# Shaping a minibinder against an antibiotic biosynthesis monooxygenase

A histidine sits between an aspartate and a phenylalanine in a helical stretch of our target, an antibiotic biosynthesis monooxygenase from Actinomycetes. Its ring offers a binder both a flat face to lean on and nitrogens for hydrogen bonding. We start with a 73-residue minibinder that approaches this spot with two helices. All the structures and binding outcomes here come from computation, and none has been measured.

Target sequence: MSSIQRPVVRMWHGSVPVDQAEPFHRHLLANAIAEMRSIEGFLDATVLHRPEGDRVRITLLTTWAGSEAVRRYAGNDTDAARDYPGDDHFGLVPDPHVTHFELAYRLTEQTFPATSK

Starting binder sequence: MTEKERRYRELKRRLERLQEQDQKDWKEFQEYLAENADDEKEADRLIKEYFRETADTQEEKLEIKRQMRELEQ

The two are predicted to dock like this:
């Protein structure tokens, strides 16, 4: 039986105080996401914010070509969240564990506009 | 309480103290930027310098976290 590995979605959560949400967002883009973009098999990232009282819950969804690509980023213990220098400055309360999903289906508007990268 | 449990608690307390002080310092620095940086380019330069100057503390916090994870095994 042959199989083609589906892409893997990695889901991480954390929260920061509301006044740190924008600074932390920039920090996340400049550090974690910038590193991910350099790793073979990284496909995309989505950052979600949800206000929760005096904090903002942040969800980072990243898509990878397969489990091997996730291991290039996260190492062998892929369920552990990665730590970055300076995360604590923003009052980050991170989930220490991440979850992984097979990407079974995705539809995006970008499938019809082949105008740019 | 086992020696392993005592060591873990000592590390956790030290980590929490470092995190609390860093959060205070970071907030004070953000207030300094809002009042003193002339433009976004200067603010970005000062932020990079702040991270460079606090790198030893950030590495210490990461090392404490690593040791705590070892004790959890």
């Amino acid at each position: 039986m042959s199989s083609i590995q589906r892409p893997v979605v990695r889901m991480w959560h954390g929260s920061v105080p509301v006044d740190q949400a924008e600074p932390f967002h920039r920090h996340l883009l400049a550090n974690a996401i910038a590193e991910m973009r350099s790793i073979e098999g990284f496909l995309d990232a989505t950052v979600l914010h949800r206000p929760e009282g005096d904090r903002v819950r942040i969800t980072l969804l990243t898509t990878w070509a397969g489990s091997e690509a996730v291991r290039r980023y996260a190492g062998n213990d892929t369920d552990a969240a990665r730590d970055y220098p300076g995360d604590d400055h923003f009052g980050l309360v991170p989930d220490p564990h991440v979850t992984h999903f097979e990407l079974a289906y995705r539809l995006t508007e970008q499938t019809f506009p082949a105008t740019s990268k | 309480m086992t020696e392993k449990e005592r060591r873990y608690r000592e590390l956790k307390r030290r980590l929490e103290r470092l995190q609390e002080q860093d959060q205070k310092d970071w907030k004070e620095f953000q207030e300094y930027l809002a009042e003193n940086a002339d433009d976004e380019k200067e603010a970005d330069r000062l932020i990079k310098e702040y991270f460079r100057e606090t790198a030893d503390t950030q590495e210490e916090k990461l090392e404490i976290k690593r040791q705590m994870r070892e004790l959890e095994q």

The histidine is the target's His89, and the binder surrounds it with Asp22 and Trp26 from helix 1 and Tyr50, Phe51 and Gln58 from helix 2. Nearby, binder Lys61 and Lys65 form salt bridges with target Asp88, while binder Arg69 pairs with target Asp83. Each round mutates the working design, meaning the best one so far, and is judged against it.

## Round 1: K65V

I'd call K65V a loser for predicted binding. Lys65, on binder helix 2, forms a salt bridge with the target's Asp88. Valine is short, uncharged and less comfortable in a helix, so losing that charge pair is a plausible cost. The variant cannot be placed reliably on the target, and we keep lysine.

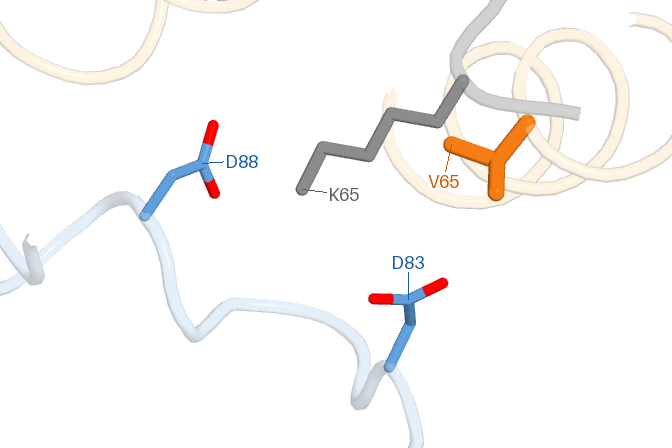
K65V beside target Asp83 and Asp88, with the old side chain in gray, the new one in orange and target residues in blue. The close-ups each come from a single predicted structure, whose polar contacts are dashed; the discussion ignores those that don't recur across predictions.

## Round 2: W26Q

Against the target, the W26Q form is predicted to perform worse than the working design. Trp26, on binder helix 1, rests against the rings of target His89 and Phe90. Glutamine offers hydrogen bonds but no comparable flat surface, which may be the problem, although its own contacts are uncertain. Tryptophan stays.

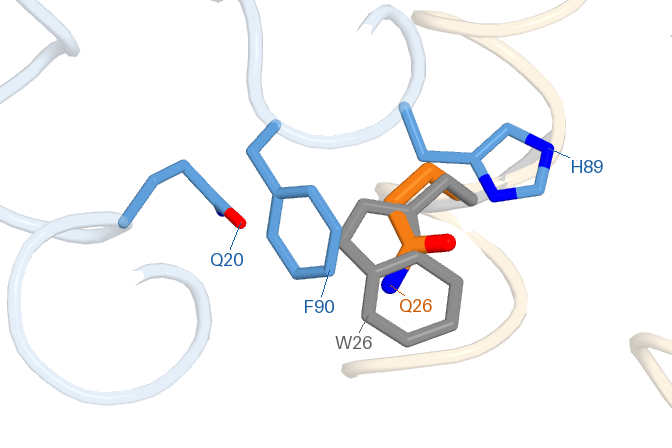
W26Q laid onto the earlier design's pose, with target Gln20, His89 and Phe90.

## Round 3: W26Y

Let's talk about W26Y. It hurts predicted binding. Tyrosine keeps an aromatic ring where the binder meets target His89 and Phe90, yet no dependable arrangement of the complex emerges. I infer that the size and shape of tryptophan's fused rings matter beyond aromatic character alone, and we leave Trp26 in place.

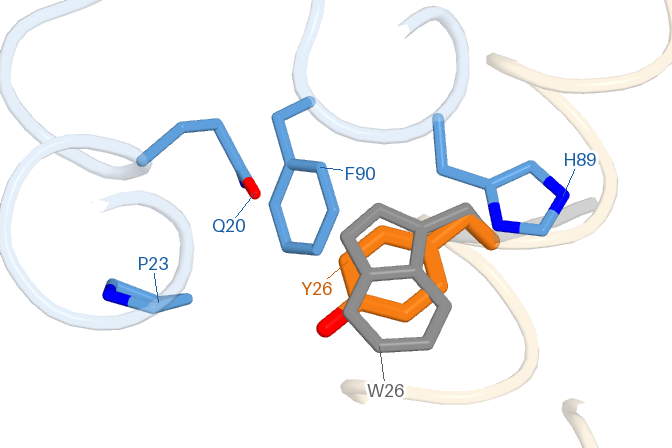
W26Y overlaid on the earlier design's pose, near target Gln20, Pro23, His89 and Phe90.

## Round 4: D22V, K27E and F51L

I'd call D22V, K27E and F51L a losing combination in the prediction. Binder Asp22 and Phe51 touch target His89 from different helices, while binder Lys27 only grazes target Asp19 and Gln20. The mutations remove a polar group and a ring beside the histidine, and put an acid near another acid. Any of these could hurt, and without a trustworthy pose we cannot separate them. None is kept.

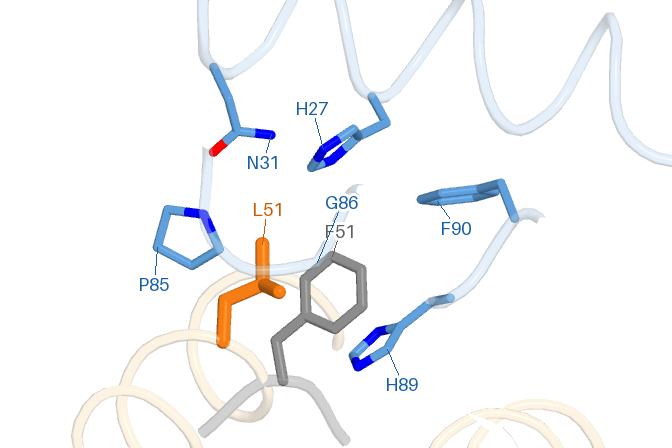
F51L among target His27, Asn31, Pro85, Gly86, His89 and Phe90.

## Round 5: Q30L, Y50M and L62Y

The form carrying Q30L, Y50M and L62Y is expected to bind less well than the working design. Binder Gln30 hydrogen bonds to target Gln20, which leucine's side chain cannot do. Methionine replaces the Tyr50 ring lying against target His89, and tyrosine adds bulk where binder Leu62 meets target Asp83 and Pro85. The new contacts are unresolved, so we drop the set without blaming any one member.

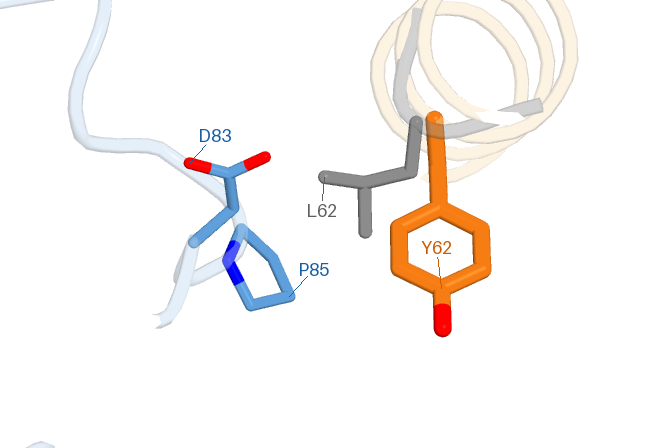
L62Y placed on the earlier design's pose, beside target Asp83 and Pro85.

## Round 6: Q19K

Consider Q19K. It leaves predicted binding about the same. Gln19, on binder helix 1, both touches and hydrogen bonds to target Asp88. Lysine keeps the touch but loses the hydrogen bond, and no salt bridge replaces it. Putting opposite charges near each other does not guarantee that they pair. The working design retains glutamine.

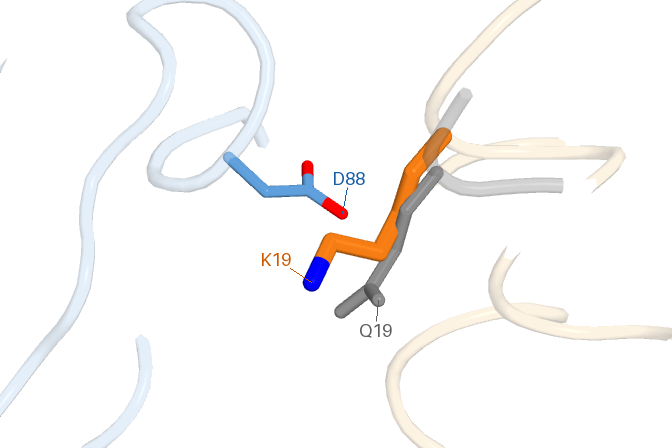
Q19K next to target Asp88.

## Round 7: D22K

I'd put D22K among the losers for computed binding. Binder Asp22 lies against target His89, with target Asp88 close by, so a positive charge might look attractive. Lysine is much longer, however, and may fit this spot poorly. That remains a guess, because the variant has no well-defined position on the target. We discard it.

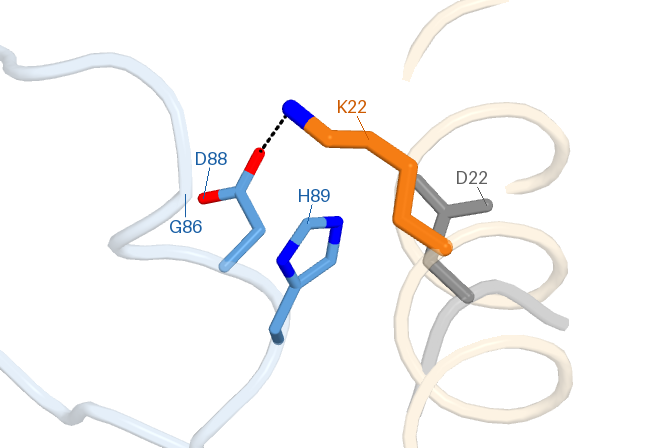
D22K with target Gly86, Asp88 and His89.

## Round 8: K27E, T54S and K65Q

With K27E, T54S and K65Q, the binder is modelled to perform worse than the working design. Its Lys27 only brushes the target, and its Thr54, on helix 2, makes no consistent contact. Glutamine at position 65 is polar but cannot keep the salt bridge to target Asp88. Round 1 makes that loss a natural suspect, though the mutations come together and their placement is unclear. All are set aside.

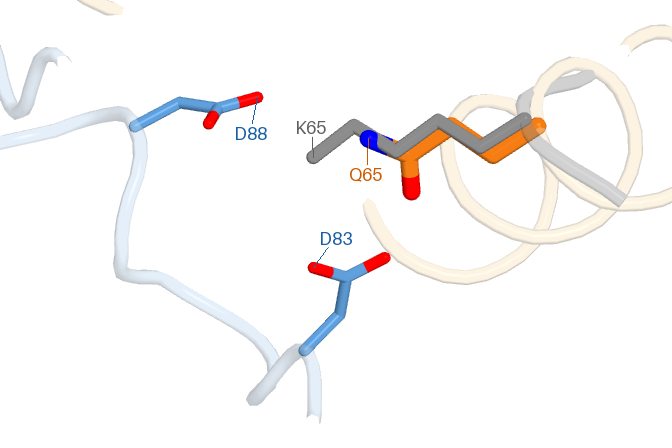
K65Q superimposed on the earlier design's pose, with target Asp83 and Asp88.

## Round 9: Q30H

Let's look at Q30H. It weakens predicted binding. Gln30, on binder helix 1, reaches target Gln20 with a hydrogen bond. Histidine can hydrogen bond too, but its rigid ring may present the polar atoms at an unsuitable distance or angle. No reliable pose is available to check this, and the mutation is dropped.

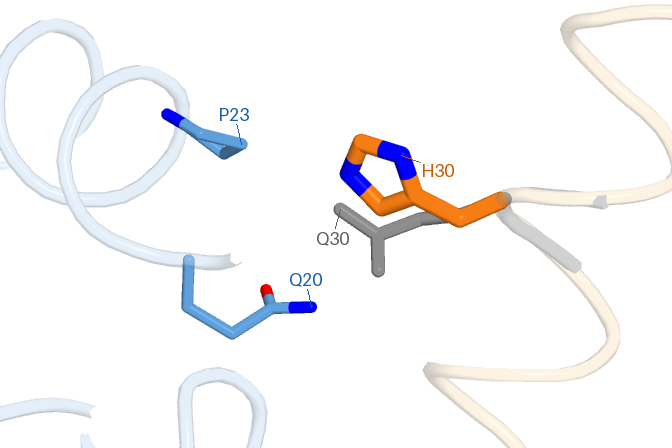
Q30H laid onto the earlier design's pose, near target Gln20 and Pro23.

## Round 10: K65G

I'd call K65G a predicted loser. Glycine removes the side chain that reaches target Asp88 and may also loosen binder helix 2, and the resulting complex is poorly defined. Valine, glutamine and glycine differ widely, but all lack a positive charge, which suggests that the salt bridge matters. Lys65 stays.

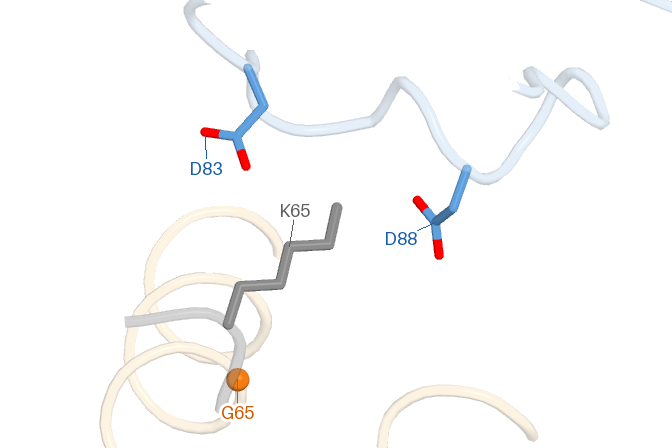
K65G beside target Asp83 and Asp88.

## Round 11: W26R

Against the target, the W26R form is computed to fall short of the working design. Arginine is large and has a flat tip, but it is flexible and charged, and the prediction does not settle where it sits. As with glutamine and tyrosine, the likely loss is tryptophan's broad surface against target His89 and Phe90. We keep Trp26.

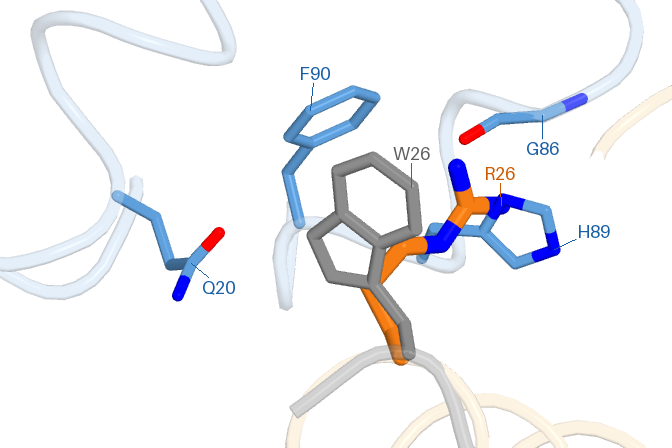
W26R overlaid on the earlier design's pose, with target Gln20, Gly86, His89 and Phe90.

## Round 12: Q58Y, L62W and R69H

Take Q58Y, L62W and R69H together. They hurt predicted binding. Along binder helix 2, Gln58 touches target Pro85 and hydrogen bonds to target His89 and the Gly86 backbone. Binder Leu62 lies against target Asp83 and Pro85, and binder Arg69 pairs with that same aspartate. The larger rings may crowd this loop, while histidine probably gives up the salt bridge. The pose is too uncertain to tell, and none carries forward.

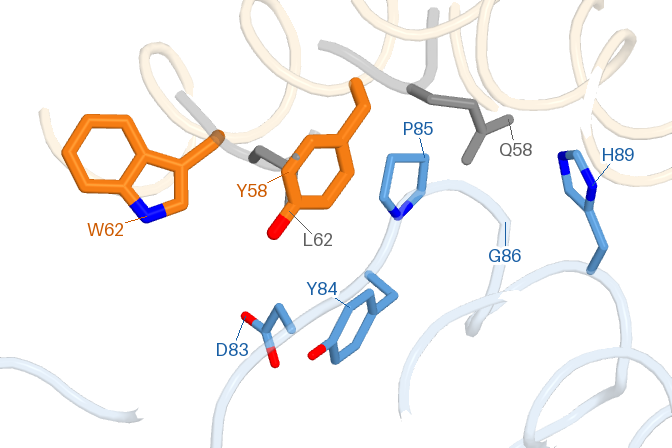
Q58Y and L62W with target Asp83, Tyr84, Pro85, Gly86 and His89.

## Round 13: R9A

I'd call R9A neutral for predicted binding. Neither arginine nor alanine at this helix 1 position makes lasting contact with the target, which probably explains the result. Elsewhere, binder Leu62 loses its contact with target Asp83 at no evident cost. The working design is unchanged.

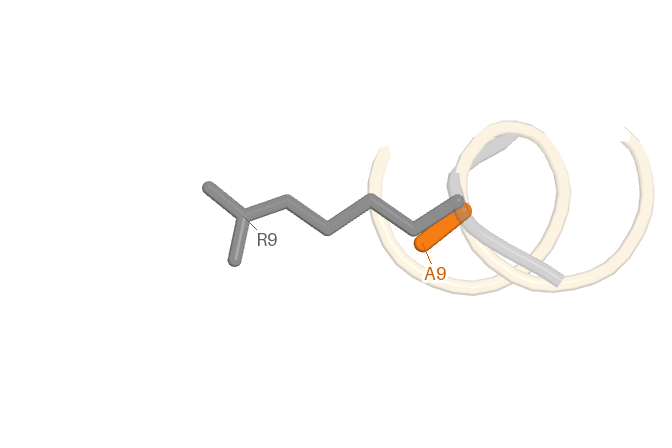
R9A with the old binder laid onto the new pose, and no target residue close enough to draw.

## Round 14: Q23L, Q30K and L62S

The form with Q23L, Q30K and L62S is predicted to perform on a par with the working design. Beforehand, binder Gln23 hydrogen bonds to the backbone of target Asp88, binder Gln30 bonds to target Gln20, and binder Leu62 touches target Asp83 and Pro85. The variant cannot be positioned with confidence, so contacts do not explain the tie, and it is weak evidence that these positions are freely changeable. We do not adopt it.

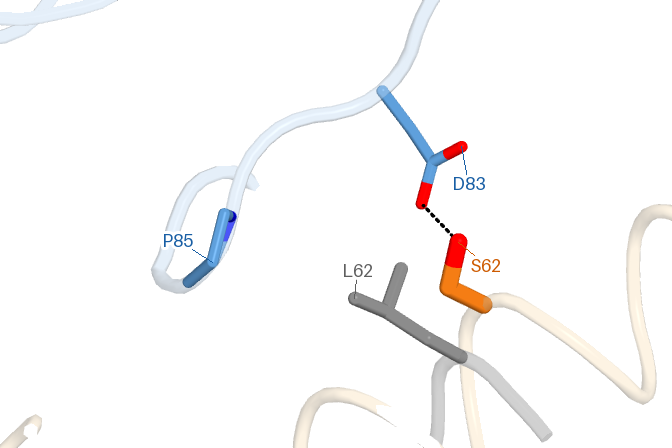
L62S near target Asp83 and Pro85.

## Round 15: K61L

Let's talk about K61L. It helps predicted binding by a large margin and joins the working design. Lys61, on binder helix 2, lies against target Asp88 and forms a salt bridge with it. Leucine keeps the close contact without the charge. Meanwhile, binder Asp22 gains hydrogen bonds to the side chain and backbone of target His89, and binder Gln58 loses its hydrogen bond to that histidine.

Why might giving up a salt bridge help? Binder Lys65 already supplies Asp88 with a positive partner, so another may add little. A helix-friendly, nonpolar leucine may instead let the helices seat better around His89. Lysines that contact the same acid can evidently have different jobs.

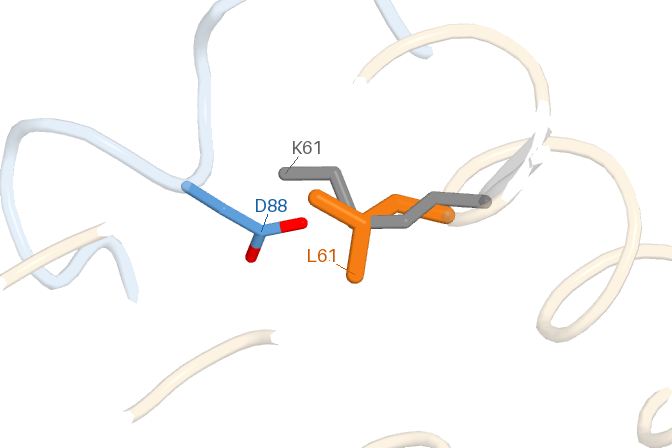
K61L beside target Asp88.

## Round 16: E59L

I'd rate E59L neutral for modelled binding against the working design, which now carries Leu61. Glu59, on binder helix 2, only skims target Pro85, and leucine makes no persistent contact at all. A nonpolar side chain presumably offers little when it has no target surface to cover. Glutamate stays.

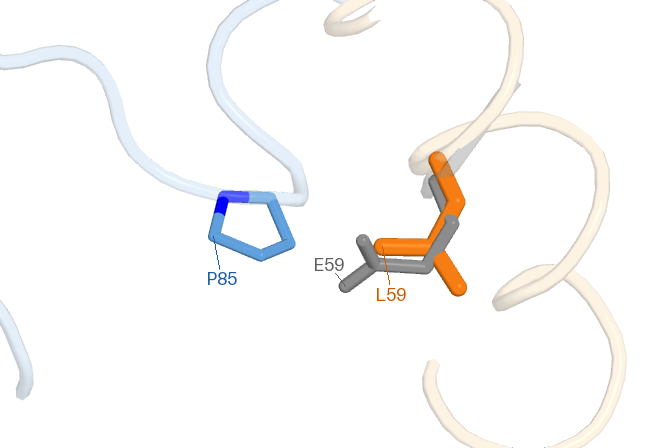
E59L with target Pro85.

## Round 17: F51Y

Against the target, the F51Y form is predicted to perform better than the working design, and we carry it forward. At this stage Phe51, on binder helix 2, touches target His27, Gly86 and His89. Tyrosine stays against both histidines and adds a hydrogen bond to His27, the probable source of the gain. The Gly86 contact goes, as does a salt bridge that binder Lys27 has by now formed with target Asp19. The added hydroxyl seems to outweigh those losses.

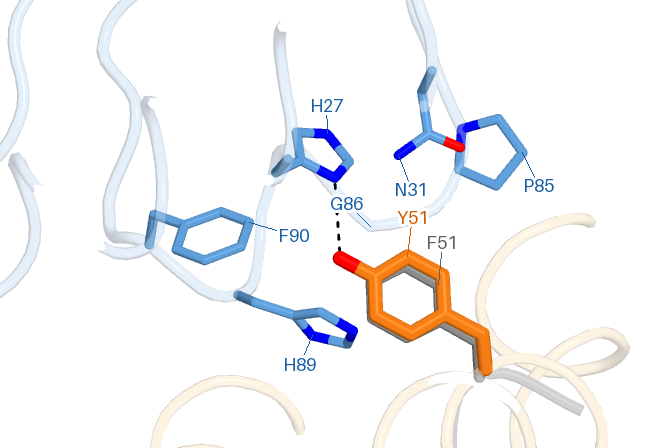
F51Y among target His27, Asn31, Pro85, Gly86, His89 and Phe90.

## Round 18: D22S, Q23Y and Q30E

Let's take D22S, Q23Y and Q30E, all on binder helix 1. Together they improve predicted binding, and all enter the working design. Compared with aspartate, Ser22 keeps a hydrogen bond to the side chain of target His89, loses the one to its backbone and touches target Asp88. Binder Tyr23 trades glutamine's bond to the Asp88 backbone for broad contact with target Pro17, Gln20, Phe90 and Gly91. Binder Glu30 preserves the hydrogen bond to target Gln20 but brings a negative charge near target Asp19.

Elsewhere, binder Lys27 regains its salt bridge to target Asp19, binder Gln58 settles against target His89, and binder Lys65 touches target Asp83. The surface covered by Tyr23 is an appealing explanation, but no variant isolates it, so the credit belongs to the set.

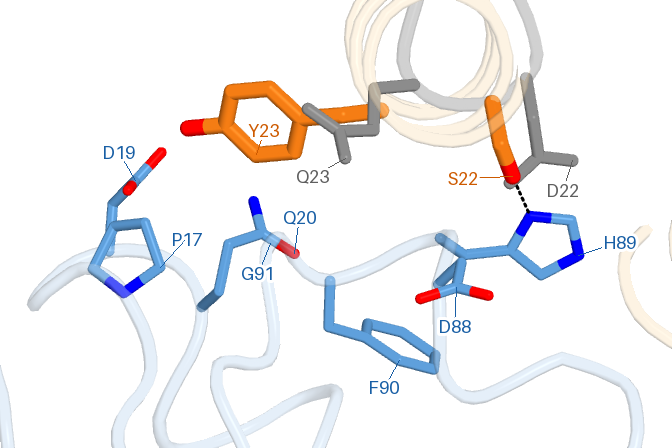
Q23Y and D22S with target Pro17, Asp19, Gln20, Asp88, His89, Phe90 and Gly91.

## The design with D22S, Q23Y, Q30E, F51Y and K61L

The best design overall combines the mutations of rounds 15, 17 and 18. It is predicted to bind far better than the starting design, and its interface is modelled with confidence.

Final binder sequence: MTEKERRYRELKRRLERLQEQSYKDWKEFEEYLAENADDEKEADRLIKEYYRETADTQEELLEIKRQMRELEQ

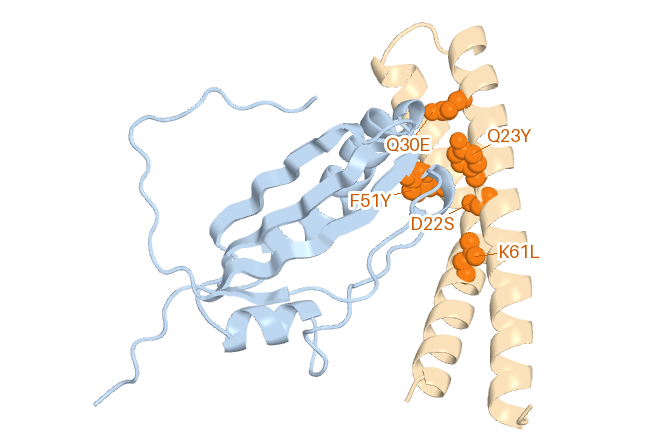
The whole final complex, with the target in pale blue, the binder in pale orange and the side chains that differ from the start as orange spheres.

## What this target wants from a binder

The predictions favor aromatic side chains around target His89. In the binder these are Trp26, which also covers target Phe90, Tyr50, and Tyr51, which also hydrogen bonds to target His27. On helix 1 they favor, as a group, a small hydrogen-bonding residue at 22, a tyrosine at 23 reaching target Pro17 and Phe90, and a residue at 30 that keeps the bond to target Gln20.

Around target Asp83 and Asp88, they favor a mixture of charge and nonpolar contact. Binder Lys65 and Arg69 supply the salt bridges, while position 61 does much better as leucine than as lysine. Binder Gln58 and Leu62 fit against the loop around target Pro85, although they, like Tyr50 and Arg69, are never mutated alone.

The predictions argue against replacing binder Trp26, removing the charge at 65, or placing lysine at 22 or histidine at 30. Large rings at binder positions 58 and 62 also deserve caution, though that evidence comes only from combinations.